# Side-chain changes in a minibinder against a bacterial cofactor biosynthesis protein

A site built mostly from loops poses a mixed chemical problem: a binder must cover aromatic and sulfur-containing side chains while accommodating nearby charges and backbone groups that would otherwise bond to water. Here, a 65-residue minibinder was modelled against such a site on a bacterial dinitrogenase iron-molybdenum cofactor biosynthesis domain-containing protein. All structures and binding effects described were inferred by computation, and none was measured.

Target sequence: MNSKNRSPHIKHASWGRLEIDGKAEPYKDAKLFPGGSRDWNWRETGTSHNPGIQISDVQELLDHGATIVVLSRGMAECLQVPRETLDFLKKRQITAHVLPTKEAVALYNKLSETEPVGGLFHTTC

Starting binder sequence: QFSREEQERLIEELLRRYRESGGRITEELLRPIDEAIESREMLERLFRRMGFRDFREFKRRILEN

The two are predicted to dock like this:
Amino acid sequence: MNSKNRSPHIKHASWGRLEIDGKAEPYKDAKLFPGGSRDWNWRETGTSHNPGIQISDVQELLDHGATIVVLSRGMAECLQVPRETLDFLKKRQITAHVLPTKEAVALYNKLSETEPVGGLFHTTC
Amino acid sequence: QFSREEQERLIEELLRRYRESGGRITEELLRPIDEAIESREMLERLFRRMGFRDFREFKRRILEN
Repeated sequence: MNSKNRSPHIKHASWGRLEIDGKAEPYKDAKLFPGGSRDWNWRETGTSHNPGIQISDVQELLDHGATIVVLSRGMAECLQVPRETLDFLKKRQITAHVLPTKEAVALYNKLSETEPVGGLFHTTC
Repeated sequence: QFSREEQERLIEELLRRYRESGGRITEELLRPIDEAIESREMLERLFRRMGFRDFREFKRRILEN
């Protein structure tokens, strides 16, 4: 993987806090993708805990070249992932992992070493 | 950061919303939890007041909405 377009490494995750290697300010909710990261603002897409993560939430990961995505469900697994979102990814041959946030962070970091991985991280409920 | 008294006041308000919903875990409850609950410990205090023993039971109730 080209180091300039590498998916960023998560340095630390705890309730309400996601620290990214090389970033001074932590996130509460974050989109990570090859080459960068930014705040994940649920108001941009109308996302709610149920029905959950929208196609529009994952699109930016794909736009930045992710071929594998890790979708966190929150620390208390309150955030759902609708079938429509998973079907959208499957149709585009994007591998999706749906996990509670701590496990999602661990898998994402492992994949980021060798793969163009994207992730959606919700660090509260 | 909320003081302990402020945390308890917030927990009481969230309990009121939970009871008014008929014990349902709706977005009207979850959004304030995301915005104002500051720790896992604070959330666990809330869960105990709602009658849950752990996060697995809480998660199951979300899916029942």

At each step, a script changed the template, meaning the best design so far, and the variant was compared with it. All changed residues belonged to the binder.

## Step 1: leucine 30 to valine

Leu30, in helix 2, rested against target His49 and Cys78. With valine in its place, predicted affinity fell, and the template was kept. The variant could not be placed reliably. Valine is shorter and less suited to helices, and either property may have mattered.

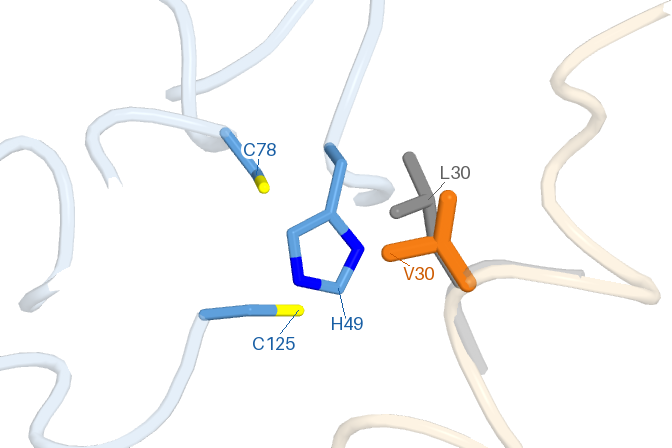
Leucine 30 (old side chain, gray) to valine (new, orange), with target His49, Cys78 and Cys125 in blue. The close-ups each come from a single predicted structure, whose polar contacts are dashed; only those that persist from model to model count as bonds in the text.

## Step 2: glutamate 27 to methionine and serine 39 to asparagine

Glu27, in helix 2, lay against target Ser48 and His49, hydrogen bonding to the histidine's backbone and side chain. Loop residue Ser39 grazed target Trp15. The variant was predicted to bind far worse and was dropped. Its binding geometry was uncertain. Methionine cannot reproduce glutamate's hydrogen bonds, a plausible cost, although asparagine may also have contributed.

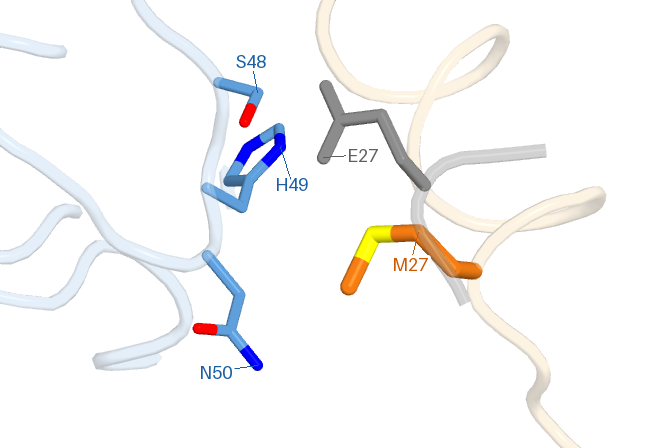
Glutamate 27 to methionine, beside target Ser48, His49 and Asn50.

## Step 3: isoleucine 33 to phenylalanine and lysine 59 to tyrosine

Ile33, in helix 2, contacted target Cys125, while Lys59, in helix 4, formed a salt bridge with target Glu77 near target Arg73. The aromatic pair was computed to be highly unfavorable and was discarded. No dependable complex emerged. Either the loss of the salt bridge or crowding at position 33 could have been responsible.

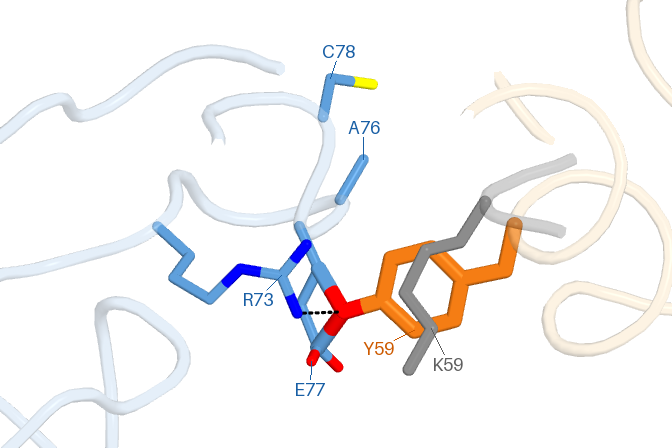
Lysine 59 to tyrosine, near target Arg73, Glu77 and Cys78.

## Step 4: glutamate 27 to serine, aspartate 34 to asparagine and glutamate 38 to valine

Asp34, in helix 2, hydrogen bonded to target His49, His122, Thr124 and the Cys125 backbone, and through its own backbone to target Lys28. Glu27 also engaged target His49, and loop residue Glu38 brushed target Trp15. Predicted affinity fell steeply, so the template stood. The new contacts were unresolved, but removing these acids may have disrupted the bonding around target His49.

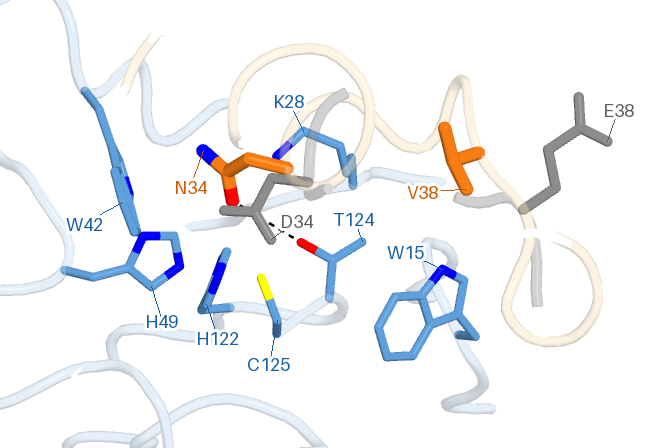
Aspartate 34 to asparagine and glutamate 38 to valine, with target Trp15, His49, His122 and Thr124.

## Step 5: leucine 30 to glutamine, phenylalanine 55 to methionine and isoleucine 62 to serine

Leu30 covered target His49 and Cys78. In helix 4, Phe55 met target Ala76 and Ile62 met target Cys78. By the model, the variant was much less likely to bind, and it was set aside. Its placement was uncertain, but polar replacements plausibly removed hydrophobic cover from the cysteine.

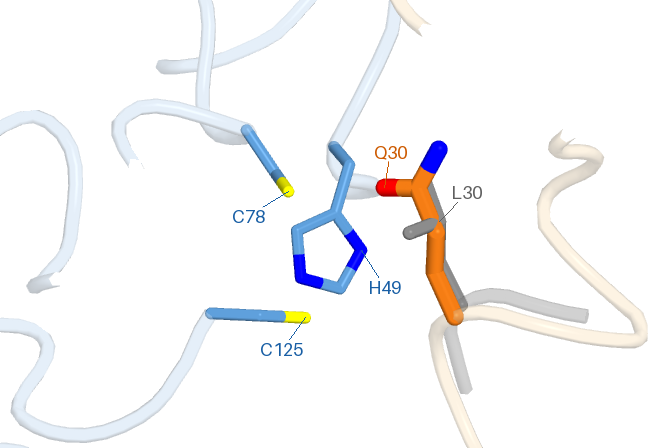
Leucine 30 to glutamine, beside target His49, Cys78 and Cys125.

## Step 6: leucine 43 to phenylalanine

Leu43, in helix 3, leaned on target Trp15. The modelled interface improved greatly with phenylalanine, and this variant became the template. Phe43 kept the tryptophan contact and also reached target Ala76, suggesting that the larger, flat ring filled nonpolar space that leucine had left open.

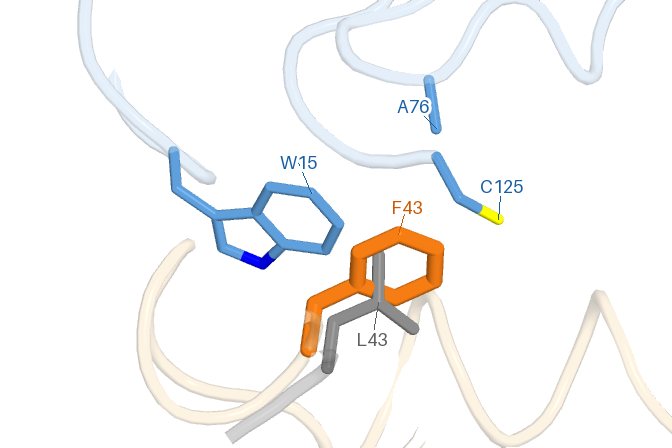
Leucine 43 to phenylalanine, among target Trp15, Ala76 and Cys125.

## Step 7: aspartate 34 to glutamate, arginine 40 to leucine and leucine 63 to phenylalanine

Asp34 held its hydrogen-bond network, Arg40 in helix 3 skimmed target Trp15 and Met75, and Leu63 in helix 4 contacted target Gln80. The combination was predicted to bind worse and was not retained.

Glu34 preserved most of the network but lost the backbone bond to target Lys28, and binder Ile33 left target Cys125. Leu40 lay against target Trp15, and Phe63 against target His49, Asn50 and Gln80. The longer acid may have displaced helix 2, although its effect was not isolated.

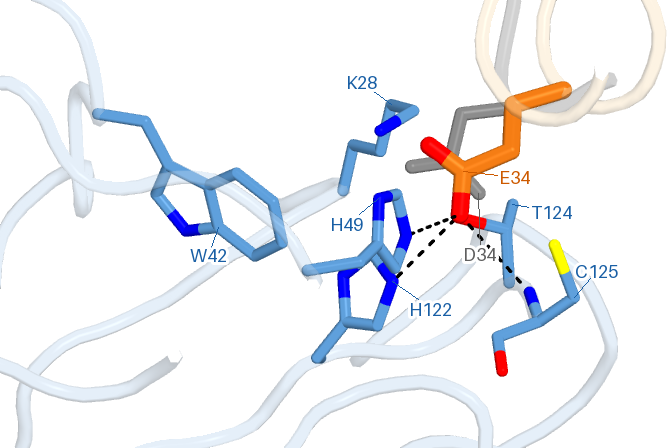
Aspartate 34 to glutamate, with target Lys28, His49, His122, Thr124 and Cys125.

## Step 8: glutamate 38 to serine

Glu38 made only glancing contact with target Trp15. Predicted affinity was essentially unchanged, and the template kept glutamate. Serine was equally peripheral, suggesting that the charge here contributed little.

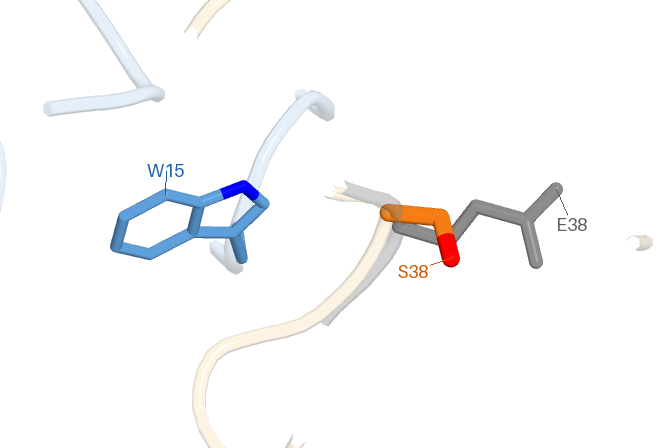
Glutamate 38 to serine, near target Trp15.

## Step 9: aspartate 34 to alanine and phenylalanine 58 to tyrosine

Asp34 bonded to the polar cluster around target His122, and Phe58, in helix 4, rested on target Cys78. The modelled interface deteriorated sharply, and neither change was kept.

Ala34 scarcely reached the aspartate's partners, whereas Tyr58 retained the cysteine contact. The backbone of binder Glu35 now bonded to target Lys28, and binder Lys59 no longer lay near target Arg73. The missing carboxylate was the likelier cause.

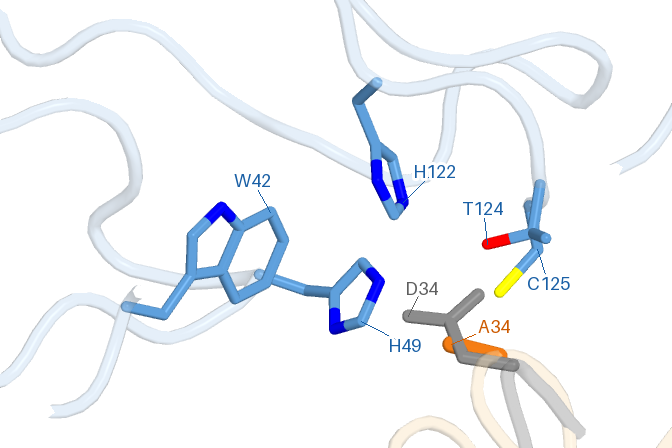
Aspartate 34 to alanine, with target His49, His122, Thr124 and Cys125.

## Step 10: serine 39 to valine

Ser39 sat in the loop before helix 3, just touching target Trp15. Valine was computed to be strongly unfavorable and was rejected. It packed against the tryptophan, but binder Ile37 lost both its packing and its backbone hydrogen bond there. Binder Asp34 also shifted its packing from target Thr124 to His49. Serine probably supported a loop shape that positioned these neighbors.

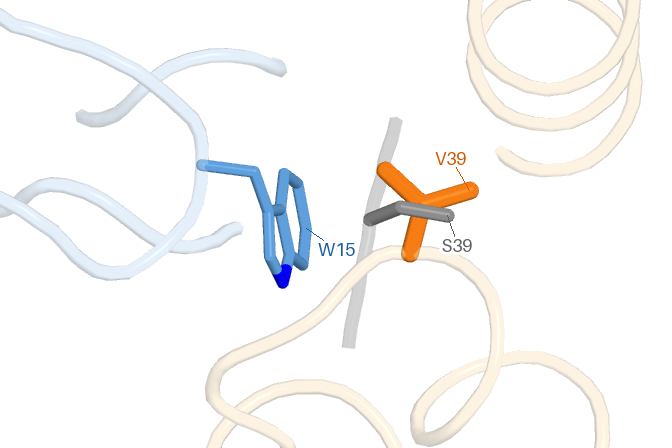
Serine 39 to valine, beside target Trp15.

## Step 11: glutamate 27 to tryptophan and glutamate 35 to tyrosine

Glu27 hydrogen bonded to target His49, while Glu35, further along helix 2, lightly touched target Lys28. Binding became far less likely, by the model, and the template remained. No reliable arrangement was found. A bulky indole was probably a poor substitute for the acid at position 27, although tyrosine's share was unknown.

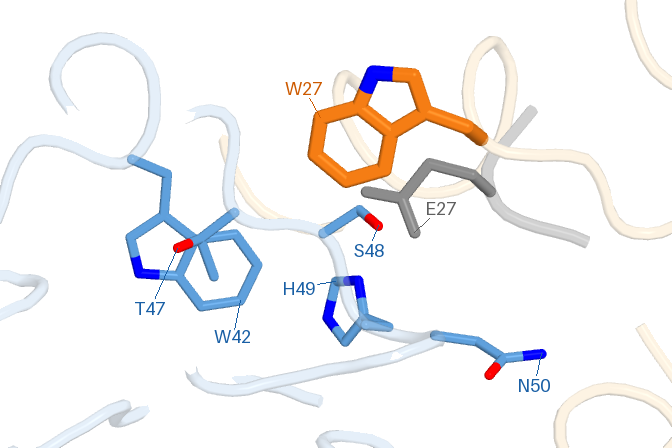
Glutamate 27 to tryptophan, near target Trp42, Ser48 and His49.

## Step 12: glutamate 27 to threonine, arginine 31 to alanine and phenylalanine 43 to tryptophan

Glu27 engaged target Ser48 and His49, Arg31 in helix 2 grazed that histidine, and Phe43 spanned target Trp15 and Ala76. Predicted affinity fell greatly, and the variant was discarded.

Thr27 made no lasting contact, and Ala31 remained marginal. Trp43 met target Trp15 and Cys125 but not Ala76, and binder Lys59 was no longer close to target Arg73. Both the shortening at position 27 and the larger ring could have hurt.

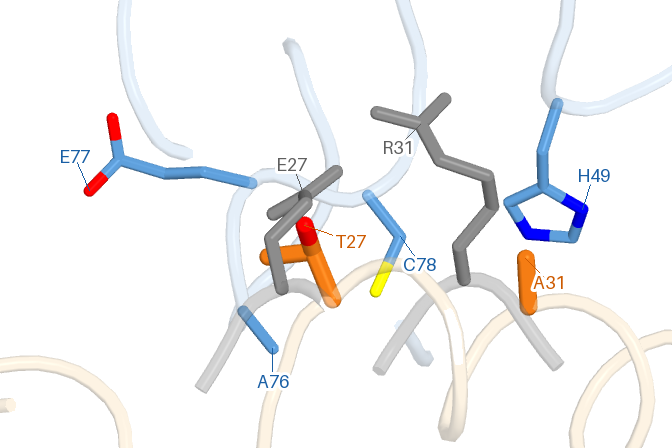
Glutamate 27 to threonine and arginine 31 to alanine, with the old binder superposed on the new pose and target His49, Ala76, Glu77 and Cys78 shown.

## Step 13: glutamate 27 to leucine and phenylalanine 55 to tyrosine

Glu27 bonded to target His49, whereas Phe55 had no persistent target contact in this template. The pair was predicted to bind much worse and was dropped. Leu27 touched only target Ser48, and Tyr55 reached target Ala76. Binder Asp34 lost its bond to target Lys28 and its packing against target Thr124. Nonpolar contact apparently could not replace the lost hydrogen bonds.

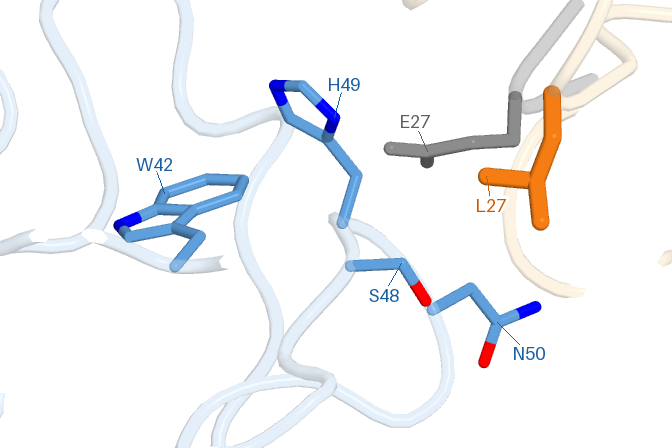
Glutamate 27 to leucine, beside target Ser48, His49 and Asn50.

## Step 14: glutamate 27 to tryptophan, isoleucine 33 to valine and phenylalanine 43 to methionine

The original residues contacted, respectively, target Ser48 and His49, target Cys125, and target Trp15 and Ala76. Replacing them was computed to be very unfavorable, leaving the template in place. Without a trustworthy complex, lost hydrogen bonds could not be distinguished from reduced packing as the cause.

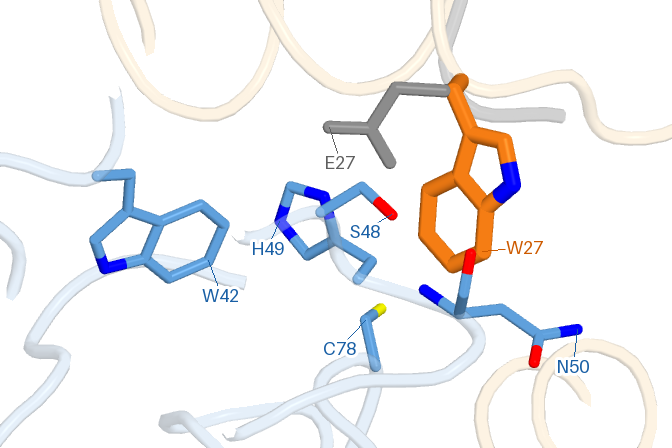
Glutamate 27 to tryptophan, with the variant superposed on the template's pose near target Ser48, His49 and Asn50.

## Step 15: leucine 63 to phenylalanine

Leu63 lay against target Gln80. Predicted affinity held about level, and leucine was retained. Phe63 contacted the same glutamine, so the ring seemed to add little. This pointed to position 34 or 40 as the likelier source of the loss in step 7.

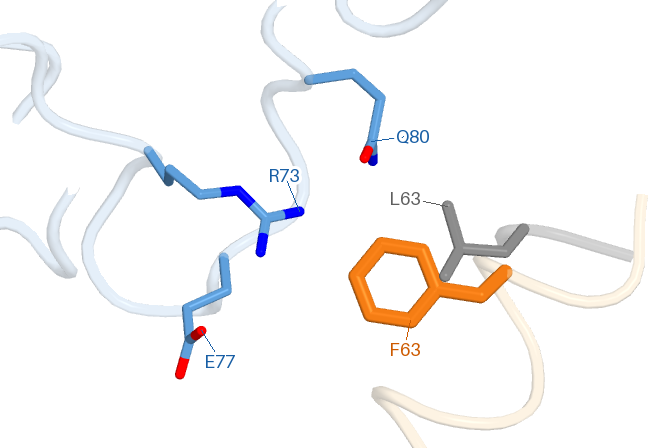
Leucine 63 to phenylalanine, with target Arg73, Glu77 and Gln80.

## Step 16: glutamate 27 to leucine, arginine 40 to asparagine and phenylalanine 58 to lysine

Glu27 bonded to target His49, Arg40 brushed target Trp15 and Met75, and Phe58 covered target Cys78. The model rated this variant far less likely to bind, and it was rejected. Its contacts were undetermined. Losing the acid and placing a charge against the cysteine were both plausible penalties.

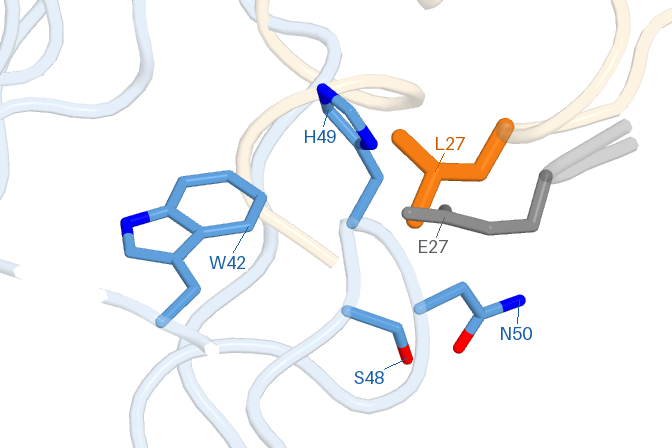
Glutamate 27 to leucine, with the variant overlaid on the template's pose beside target Ser48, His49 and Asn50.

## Step 17: leucine 10 to isoleucine and arginine 40 to glutamate

Leu10, in helix 1, had no consistent target contact, and Arg40 only skimmed target Trp15 and Met75. Predicted affinity rose, and both changes entered the template. Ile10 stayed off the interface, while Glu40 formed a salt bridge with target Lys102. This charge pairing was the probable reason, although it was not tested alone.

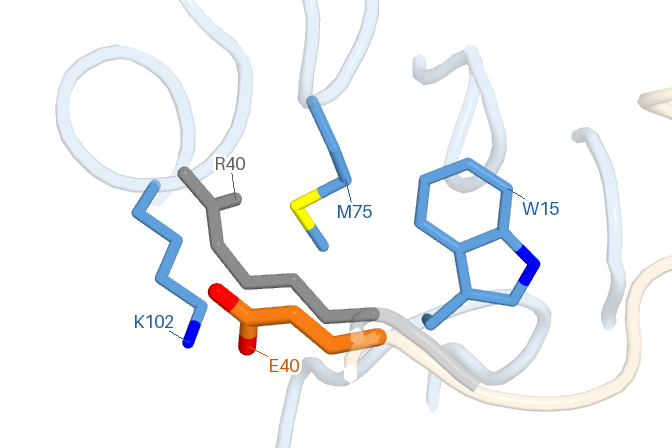
Arginine 40 to glutamate, with target Trp15, Met75 and Lys102.

## Step 18: leucine 30 to valine and serine 39 to arginine

Leu30 now contacted target His49, Cys78 and Cys125, and Ser39 remained at the edge of target Trp15. The variant was predicted to bind far worse and was not kept. It had no well-defined placement. Changes at each position had been unfavorable alone, so weaker packing and a disturbed loop may have combined.

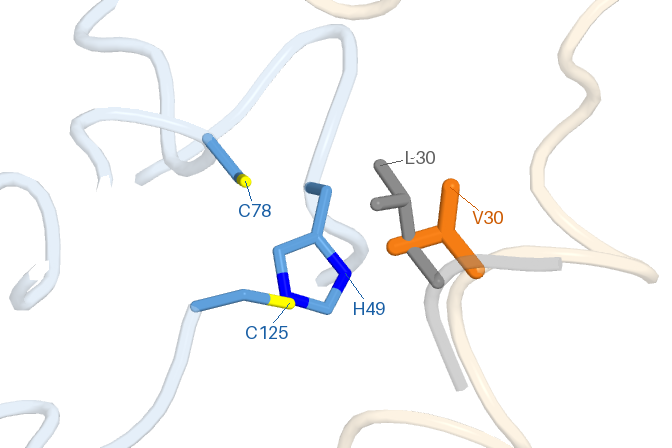
Leucine 30 to valine, near target His49, Cys78 and Cys125.

## Step 19: phenylalanine 47 to tyrosine, phenylalanine 55 to alanine and lysine 59 to arginine

Phe47, in helix 3, lacked a stable target contact, Phe55 grazed target Ala76, and Lys59 paired with target Glu77. The modelled interface improved, and all three changes were carried forward.

Arg59 kept the salt bridge and added packing against target Cys78, despite lying near the positive target Arg73. Tyr47 stayed off the interface, and Ala55 remained marginal. Binder Phe43 gained target Cys125, while binder Leu30 lost both cysteines. Arginine's broader end group may have helped, but so might repacking within the binder.

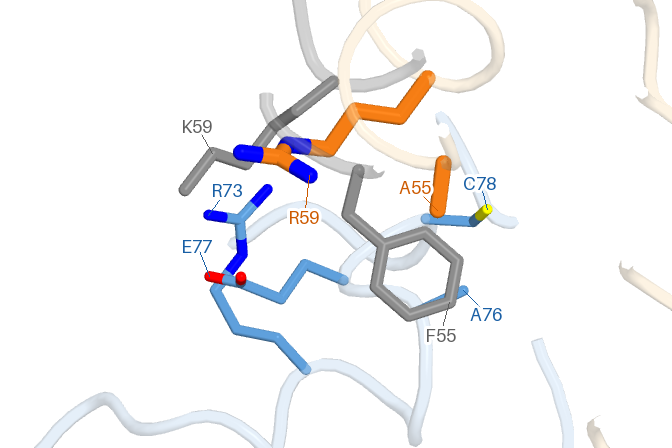
Lysine 59 to arginine and phenylalanine 55 to alanine, with target Arg73, Ala76, Glu77 and Cys78.

## The final design and what the target favored

The step 19 variant was the best overall and was predicted to bind far better than the start. It carried Ile10, Glu40, Phe43, Tyr47, Ala55 and Arg59.

Final binder sequence: QFSREEQERIIEELLRRYRESGGRITEELLRPIDEAIESEEMFERLYRRMGFRDAREFRRRILEN

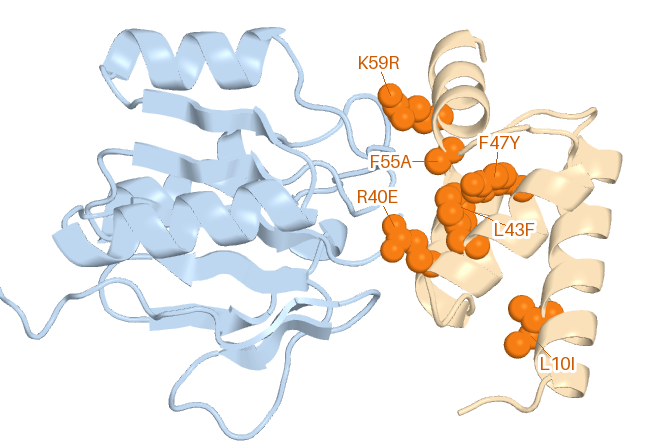
The final complex, with the target pale blue, the binder pale orange and side chains differing from the start as orange spheres.

The predictions favored acidic anchors on binder helix 2: Glu27 against target His49, and Asp34 among target His49, His122, Thr124 and Cys125. Every variant replacing either was computed to be unfavorable, even with glutamate at position 34, although all carried other changes too.

Around these anchors, the predictions favored nonpolar cover. Binder Phe43 against target Trp15 and Ala76 gave the only gain traced to a single change. Leucine was preferred to valine at position 30, and combined changes suggested keeping binder Ile33, Phe58 and Ile62 over the target cysteines. Complementary charges also accompanied predicted gains, with binder Glu40 facing target Lys102 and binder Arg59 facing target Glu77.

Binder positions 38 and 63 tolerated the single changes tried. The predictions argued against removing the acidic anchors, putting polar groups over target Cys78, or enlarging binder Ser39, whose loop appeared to hold binder Ile37 against target Trp15.